Side-chain replacements in a nanobody directed at a Gimesia DUF3806 protein

The site on the DUF3806 domain-containing protein from Gimesia posed a problem of mixed chemistry. Its largely helical surface placed aromatic and aliphatic side chains among acids, amides and serines, so a binder had to cover nonpolar groups without stranding polar ones away from water. All structures and binding effects described here were computed, and none was measured.

Target sequence: MSERQQFQDWLDYLPDFLQEFQSFMDESDQEYDYSPESLDALEEWILSHYQDTDDLLKKSESQILNLLACYIGETIIKIKGGQWELDEEPDSVYYGLPVIVLPPYGDTVCPITLATASADRRTGDFLSSLACSEE

Starting nanobody sequence: QVQLQESGGGLVQPGGSLRLSCAASGFTFSRRSMYWVRQAPEKGLEWVSTIDFFRGLTYYKDSVKGRFTVSRDNAKNTLYLQMNSLKPEDAAQYYCATLVRERLPTYIYRGQGTQVTVSS

In silico complex, binder last:
């Protein structure tokens, strides 16, 4: 199966992944409503469960990382616009990963690496700052 | 190596029942949400059912809700689909699926499938 077909399959499952995310987080009082405030809450959750990028990238955590990436990416789309794409540039640091292509200039962000970077930087507002930035 | 092997398909009359099984190996089964998908001839893949890894909650496509039941046995690394009140529209190759990450990116992996045929 080609990487393009694998990406398309992943994108077709995205609504199910978002429903799984909501169910996964349902035990908290926090509402995950695709707002900047919900990104701060999500980041707090990440920091309480993971110490760094390597911790979150463990194979045992692959399902959770997928759910986090789906939510982060959809929240960025709601705030900034854009769409999911597969990064097919061989020299890109995101080569082979789902990315969000942002209007108007086509800049890209990668929700998987945003999740892992938040675990590394540990600021508590990394995700919301990126989602709300003018640049 | 991740392996998924479906079984339990066959020929059944409308209104009949079948129970599909999916034997899983090569990953921590209890930490993965599992999916059933199907494909009829010359049609695309159609999601059928999901069972999540954290609470075992189940989700179904509307057209099968009330007739199909997904379940899992984590001790046996086995996923099941109980299909009741089968209709001709349910005839398809059925696959179990899960997310696989051997490296980034994560992708959906499915087995070879098992055929379900519903004949009048």
């Amino acid at each position: 199966m080609s990487e393009r077909q694998q990406f398309q399959d992943w994108l077709d499952y995205l609504p199910d992944f978002l429903q799984e995310f909501q169910s996964f987080m349902d035990e908290s009082d926090q509402e995950y409503d695709y707002s900047p405030e919900s990104l701060d809450a999500l980041e707090e959750w990440i920091l309480s469960h993971y110490q760094d990028t390597d911790d979150l990238l463990k194979k045992s955590e692959s399902q959770i990382l997928n759910l986090l990436a789906c939510y982060i990416g959809e929240t960025i789309i709601k705030i900034k616009g854009g769409q999911w794409e597969l990064d097919e540039e061989p020299d890109s640091v995101y080569y082979g990963l789902p990315v969000i292509v942002l209007p108007p200039y086509g800049d890209t962000v990668c929700p998987i690496t945003l999740a892992t970077a938040s675990a590394d930087r540990r600021t508590g507002d990394f995700l919301s700052s990126l989602a709300c930035s003018e640049e | 190596q991740v392996q998924l092997q479906e079984s339990g398909g066959g020929l059944v009359q409308p209104g009949g029942s079948l129970r599909l099984s999916c034997a899983a190996s090569g990953f921590t089964f209890s930490r993965r949400s599992m999916y059933w998908v199907r494909q009829a001839p010359e049609k695309g893949l159609e999601w059928v059912s999901t069972i999540d890894f954290f609470r075992g909650l189940t989700y179904y496509k509307d057209s099968v809700k009330g007739r199909f039941t997904v379940s899992r046995d984590n001790a046996k690394n086995t996923l099941y689909l109980q299909m009741n009140s089968l209709k001709p529209e349910d005839a398809a190759q059925y696959y179990c699926a899960t997310l696989v990450r051997e490296r980034l990116p994560t992708y959906i992996y499915r087995g070879q499938g098992t055929q379900v045929t519903v004949s009048s």

Numbering ran sequentially along each chain and followed no antibody scheme. Each variant was made from the best design so far, called the baseline, and compared with it. Target residues are labelled as such, and all others belong to the binder.

(1) R32H in CDR1 was combined with I108V in CDR3. The starting design had no reliable placement on the target, so the old residues had no assignable contacts. Against that baseline, the variant won on predicted affinity and replaced it. H32 lay against target Q63, and V108 against target Y13. A defined interface had appeared, although neither replacement could be credited separately.

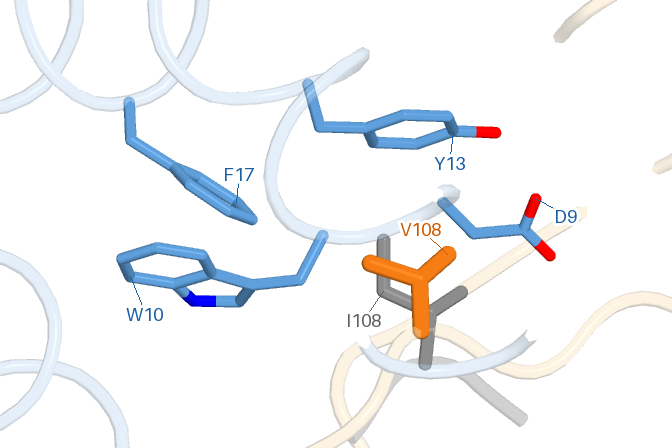
I108V near target D9, W10, Y13 and F17, with the old side chain gray, the new one orange and target residues blue. Only one of the repeated predictions is pictured each time, with dashes for its possible hydrogen bonds; the text counts only contacts that most of the models share.

(2) F54Y added a hydroxyl to a CDR2 ring that rested on target S23 and F24. According to the prediction, the variant bound worse than the baseline, and it was dropped. It could not be placed reliably. The hydroxyl may have been costly to bury without a hydrogen-bond partner.

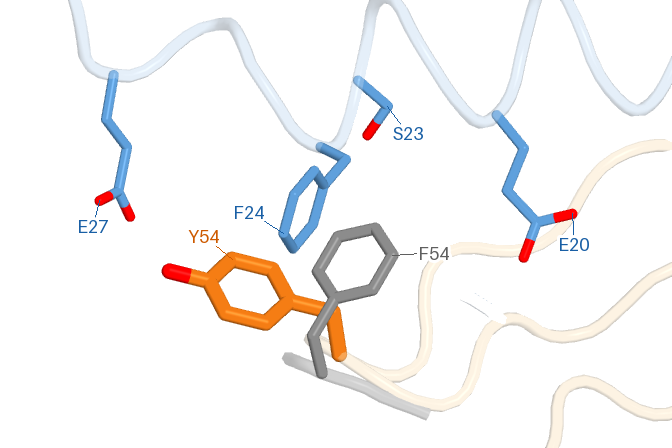
F54Y beside target E20, S23, F24 and E27.

(3) F54I, Y59H and A97I were made together. F54 had contacted target S23 and F24, Y59 had hydrogen-bonded to target S23, and A97 had grazed target Y13. The computed result was a large loss in affinity, and the baseline stood. No dependable pose emerged. Disturbing both aromatic contacts around target S23 was a plausible cause, as was crowding by the larger I97.

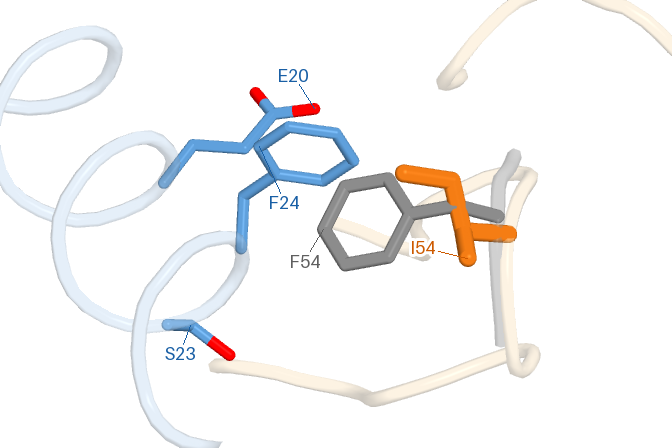
F54I laid onto the earlier design's pose, with target E20, S23 and F24.

(4) F53Y altered the neighbouring CDR2 ring, which lay against target Q63 and I64. The replacement likely made the nanobody a looser binder than the baseline in the model, and F53 was kept. The binding geometry again became uncertain. A polar ring tip may have been ill suited to the nonpolar surface around target I64.

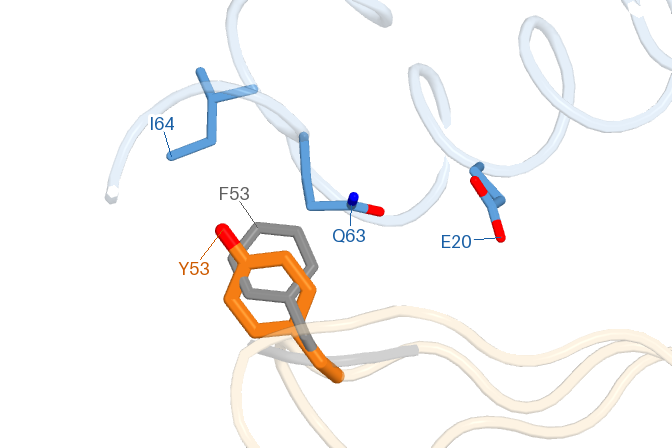
F53Y beside target E20, Q63 and I64.

(5) L104D put an acid in place of a CDR3 leucine that touched target L97. As a result, predicted affinity was neither gained nor lost, and L104 stayed. D104 still met target L97, while P105 reached target S62 and L65 and the L99 backbone hydrogen-bonded to target Q63. Tolerance of a charge suggested that position 104 remained partly exposed to water.

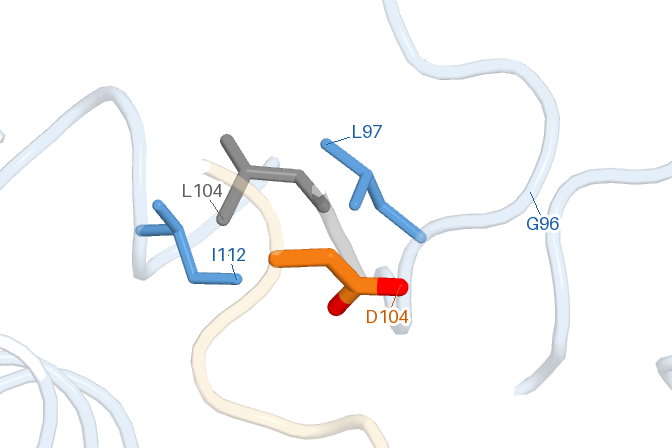
L104D beside target G96, L97 and I112.

(6) T106F replaced a CDR3 threonine that had no persistent contact with the target. With F106 in place, the modelled binder appeared to outbind the baseline by a wide margin, and it was carried forward. The ring lay against target S62, L65, N66 and I112. L99 gained a backbone hydrogen bond to target Q63 and lost contact with target F17. The phenyl group probably buried a partly nonpolar patch that threonine was too short to cover.

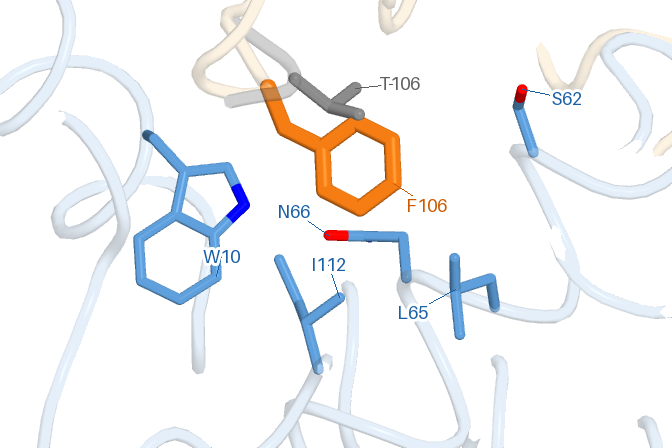
T106F among target W10, S62, L65, N66 and I112.

(7) R31D reversed a CDR1 charge, and V108I restored the starting isoleucine. R31 had formed a salt bridge with target E61 and a hydrogen bond to the backbone of target S60, while V108 had touched target Y13. Against the baseline, the variant won on predicted affinity, and both replacements were kept. D31 only brushed target S60 and Q63. I108 remained on target Y13, which V37 no longer touched. These contacts did not explain the gain.

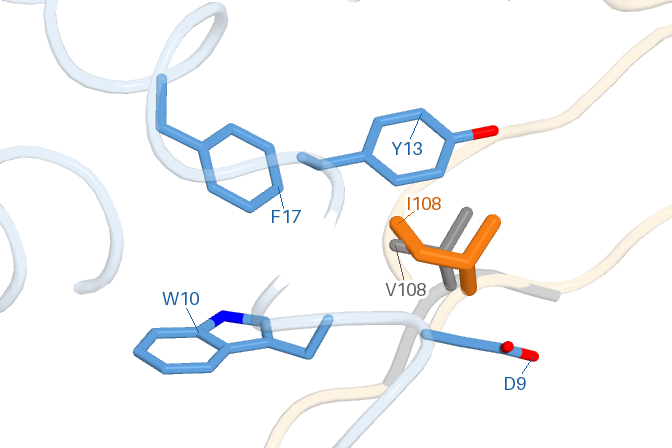
V108I near target D9, W10, Y13 and F17.

(8) F54M and F106I exchanged two rings for nonaromatic side chains. F54 had covered target S23 and F24, and F106 target S62, L65, N66 and I112. According to the prediction, the variant bound far worse than the baseline, which was retained. M54 touched target E20 and F24, while I106 reached only target N66. New contacts elsewhere with target Y13 and F17 apparently could not compensate for the lost aromatic surface.

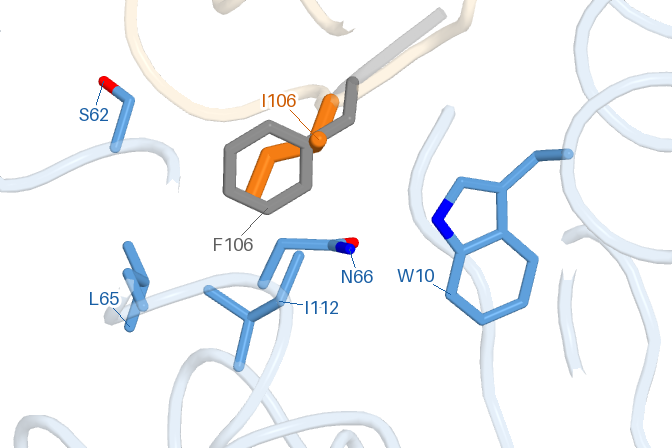
F106I among target W10, S62, L65, N66 and I112.

(9) L57I in CDR2 accompanied R103G and P105L in CDR3. L57 had grazed target S23, R103 had lacked a stable partner, and P105 had rested on target G96 and L97. The calculation indicated a gain in affinity, and all three entered the baseline. The new residues made little or no contact themselves, but R101 gained contact with target L57 and I108 with target D9, while L99 lost its packing against target Q63. Adding glycine and removing proline may have let CDR3 settle differently, though no replacement was tested alone.

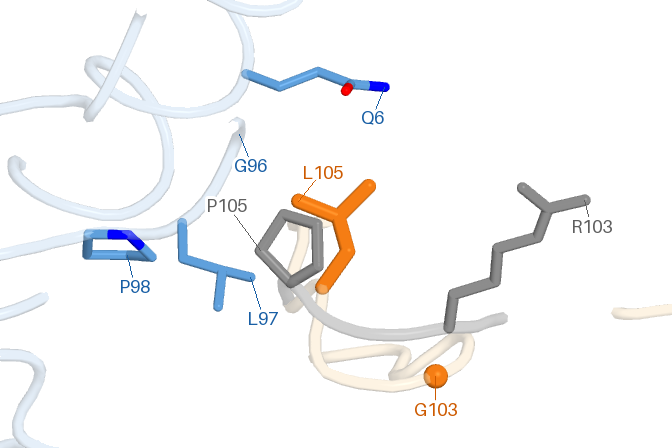
P105L and R103G near target Q6, G96, L97 and P98.

(10) R55H was paired with F106V. In CDR2, R55 had hydrogen-bonded to target S23 and formed a salt bridge with target E27, while F106 had occupied the patch around target L65 and I112. The pair was predicted to make a looser binder than the baseline and was not adopted. H55 held no lasting contact, and V106 touched only target W10. Losing either the polar network or the ring's coverage could have accounted for the decline.

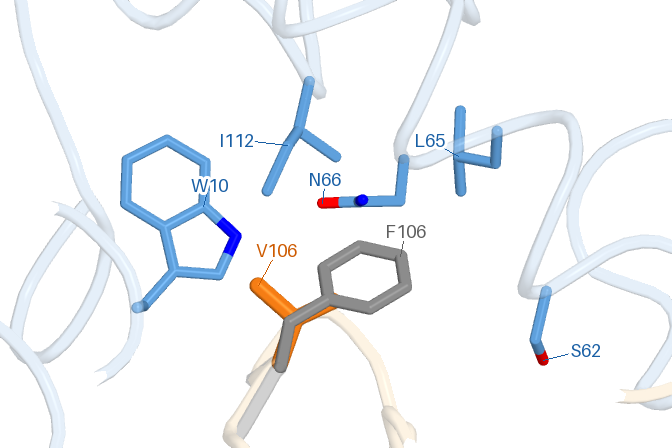
F106V among target W10, S62, L65, N66 and I112.

(11) H32Y and L105F enlarged two side chains. H32 had leaned on target Q63, and L105 had skimmed target G96 and L97. As a result of the pair, computed affinity neither rose nor fell appreciably, and the baseline was unchanged. Y32 kept the contact with target Q63 and F105 sat more fully on target G96 and L97, but F106 lost target S62. Extra aromatic bulk at these positions seemed to offer little.

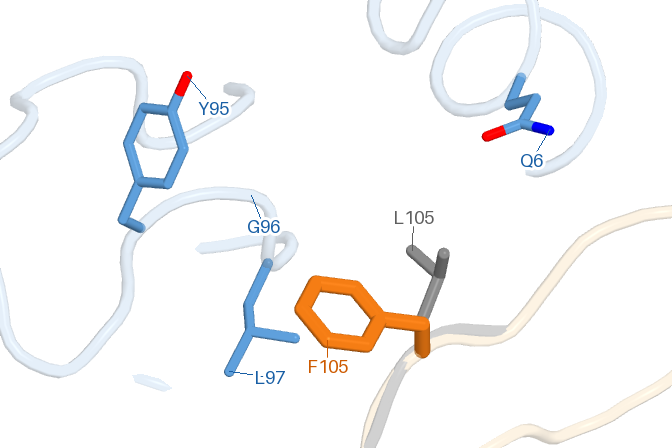
L105F near target Q6, Y95, G96 and L97.

(12) F53V, R101L and I108L were combined. F53 had contacted target F24, Q63 and I64, and I108 target D9 and Y13. R101, in CDR3, had hydrogen-bonded to target S62 and the backbone of target L57 and K58. With these replacements, the modelled binder appeared to underperform the baseline severely and was set aside. L108 preserved its position's contacts, but V53 retained only target Q63, and L101 merely touched target S62. Framework R110 also lost its salt bridge with target D9. Leucine's side chain cannot donate hydrogen bonds, which probably compounded the loss of the ring.

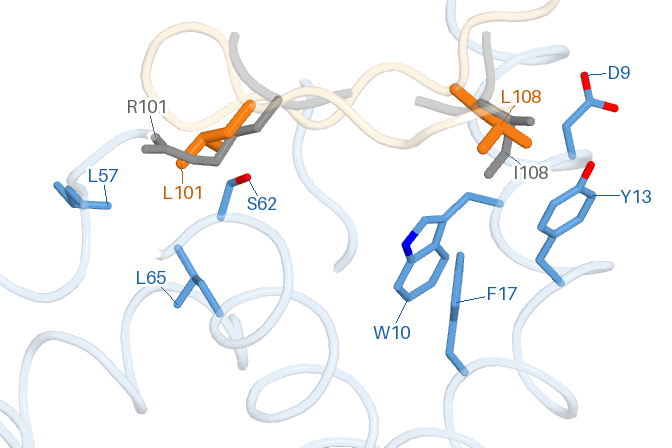
R101L and I108L with target D9, Y13, L57, S62 and L65.

(13) H32F and F106V changed the histidine lying on target Q63 and the ring spanning target S62, L65, N66 and I112. Against the baseline, the variant lost heavily on predicted affinity and was dropped. F32 still met target Q63, whereas V106 only grazed target Q6, W10 and I112, and R101 lost its hydrogen bond to target S62. Valine again seemed too small for the patch, although the contacts did not establish why this loss exceeded that of variant 10.

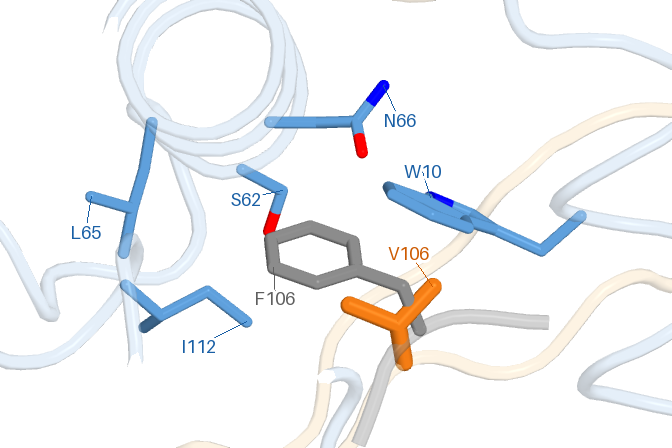
F106V beside target W10, S62, L65, N66 and I112.

(14) S33K, F54L and I108M altered all three CDRs. S33 had hydrogen-bonded to target E20 and, through its backbone, to target Q63. F54 had touched target S23 and F24, and I108 target D9 and Y13. According to the prediction, the variant bound far worse than the baseline, and none of its replacements was kept. No trustworthy pose was obtained. Lysine may have been too long for the serine's space despite the nearby acid, but its effect could not be separated from the others.

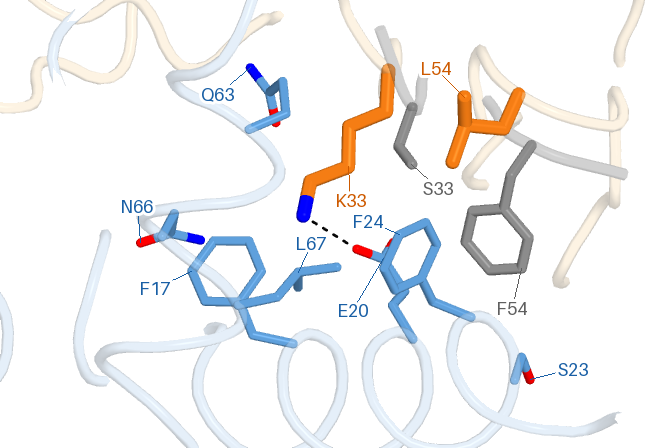
S33K and F54L with target F17, E20, S23, F24 and Q63.

(15) D31L was made with F106Y. D31 had lightly touched target S60 and Q63, and F106 had covered target S62, L65, N66 and I112. The calculation suggested no real difference in affinity, so the baseline remained. L31 rested on target S60. Y106 kept most of the ring's contacts and hydrogen-bonded to the backbone of target S62 and N66, while R101 lost its bonds to target K58 and S62. The new hydrogen bonds may simply have offset those surrendered.

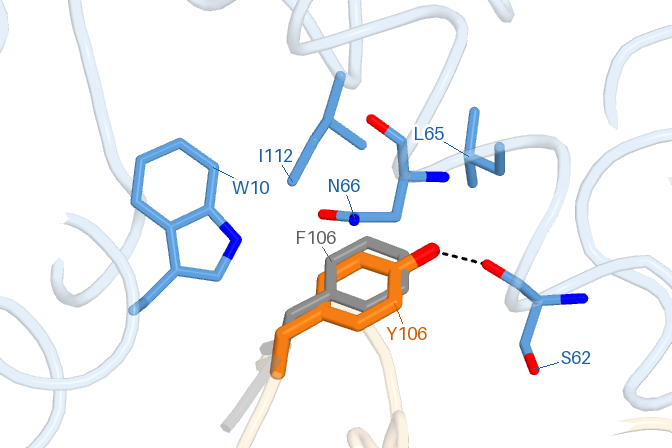
F106Y among target W10, S62, L65, N66 and I112.

(16) Y35V was combined with R101Y. In CDR1, Y35 had lain against target Y13 and E20 and hydrogen-bonded to the latter, while R101 had bonded to target L57, K58 and S62. The pair was predicted to make a much looser binder than the baseline and was discarded. V35 had no sustained contact. Y101 moved onto target S62, L65, N66 and I112, and F106 lost the first three of these. The two rings apparently competed for one patch, while valine left the role of Y35 unfilled.

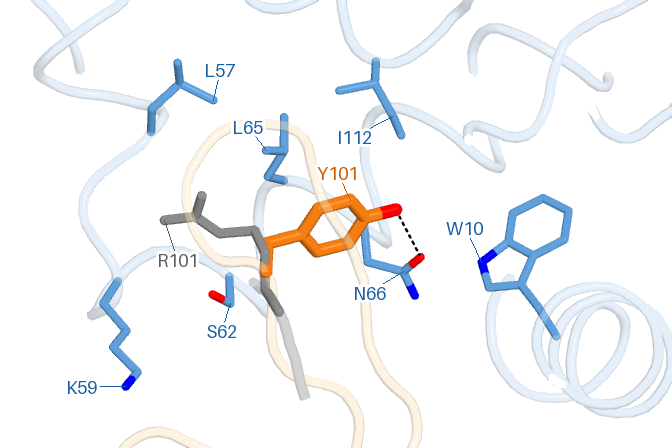
R101Y near target L57, S62, L65, N66 and I112.

(17) F53V alone shortened the side chain that contacted target F24, Q63 and I64. As a result, predicted affinity was lost, and the baseline was kept. V53 reached only target Q63, while F54 lost target S23 and F106 lost target S62. Together with F53Y, this suggested a need for a side chain both large and nonpolar. The loss was smaller than in variant 12, implying that R101L, I108L or both had contributed there.

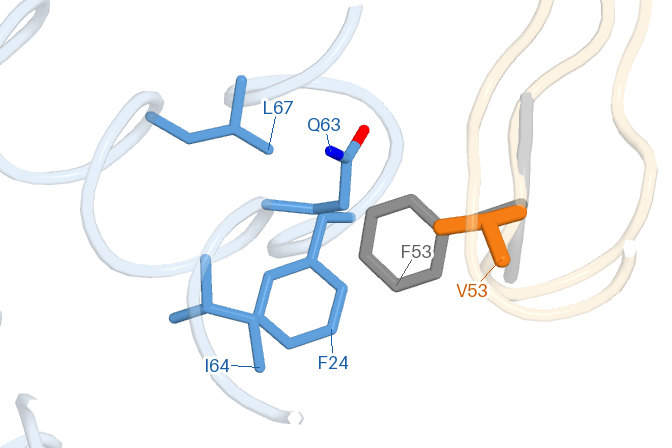
F53V beside target F24, Q63, I64 and L67.

Variant 9 was the best design overall, with predicted binding far better than that of the start. It carried R31D, R32H, L57I, R103G, P105L and T106F, position 108 having returned to isoleucine.

Final nanobody sequence: QVQLQESGGGLVQPGGSLRLSCAASGFTFSDHSMYWVRQAPEKGLEWVSTIDFFRGITYYKDSVKGRFTVSRDNAKNTLYLQMNSLKPEDAAQYYCATLVREGLLFYIYRGQGTQVTVSS

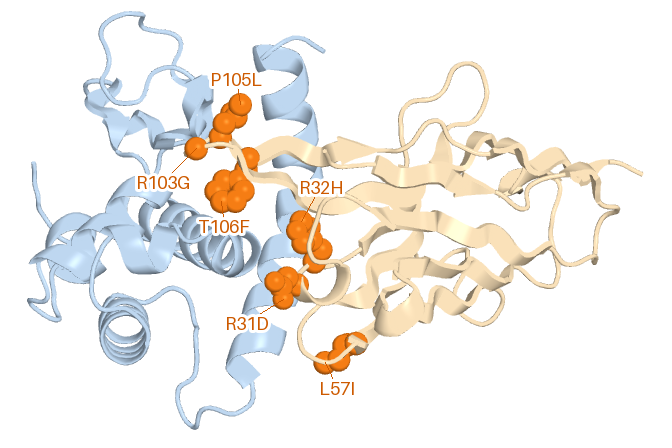
The whole final complex, with the target pale blue, the binder pale orange and side chains that differ from the start as orange spheres.

The predictions favored aromatic coverage of two target patches. In CDR3, position 106 called for a ring against target S62, L65, N66 and I112. Phenylalanine gave a large gain on its own, and a variant with tyrosine performed comparably. In CDR2, phenylalanine was preferred at both 53 and 54, together covering target S23, F24, Q63 and I64.

Around these rings, the favored design matched polar groups with polar partners. S33 and Y35 bonded to target E20, T50 to target D16, R55 and Y59 to target S23, and R101 to target L57, K58 and S62. R55 and R110 paired with target E27 and D9, respectively, while H32 rested on target Q63 and aliphatic I108 on target Y13. Support for these roles came only from modelled contacts and combined replacements. Positions 31, 104 and 105 appeared more permissive.

The predictions disfavored a ring hydroxyl at 53 or 54 and valine at 53. With less certainty, because other replacements accompanied them, they also disfavored nonaromatic side chains at 54 or 106, a long side chain at 33, a small one at 35, and removal of the arginines at 55 and 101.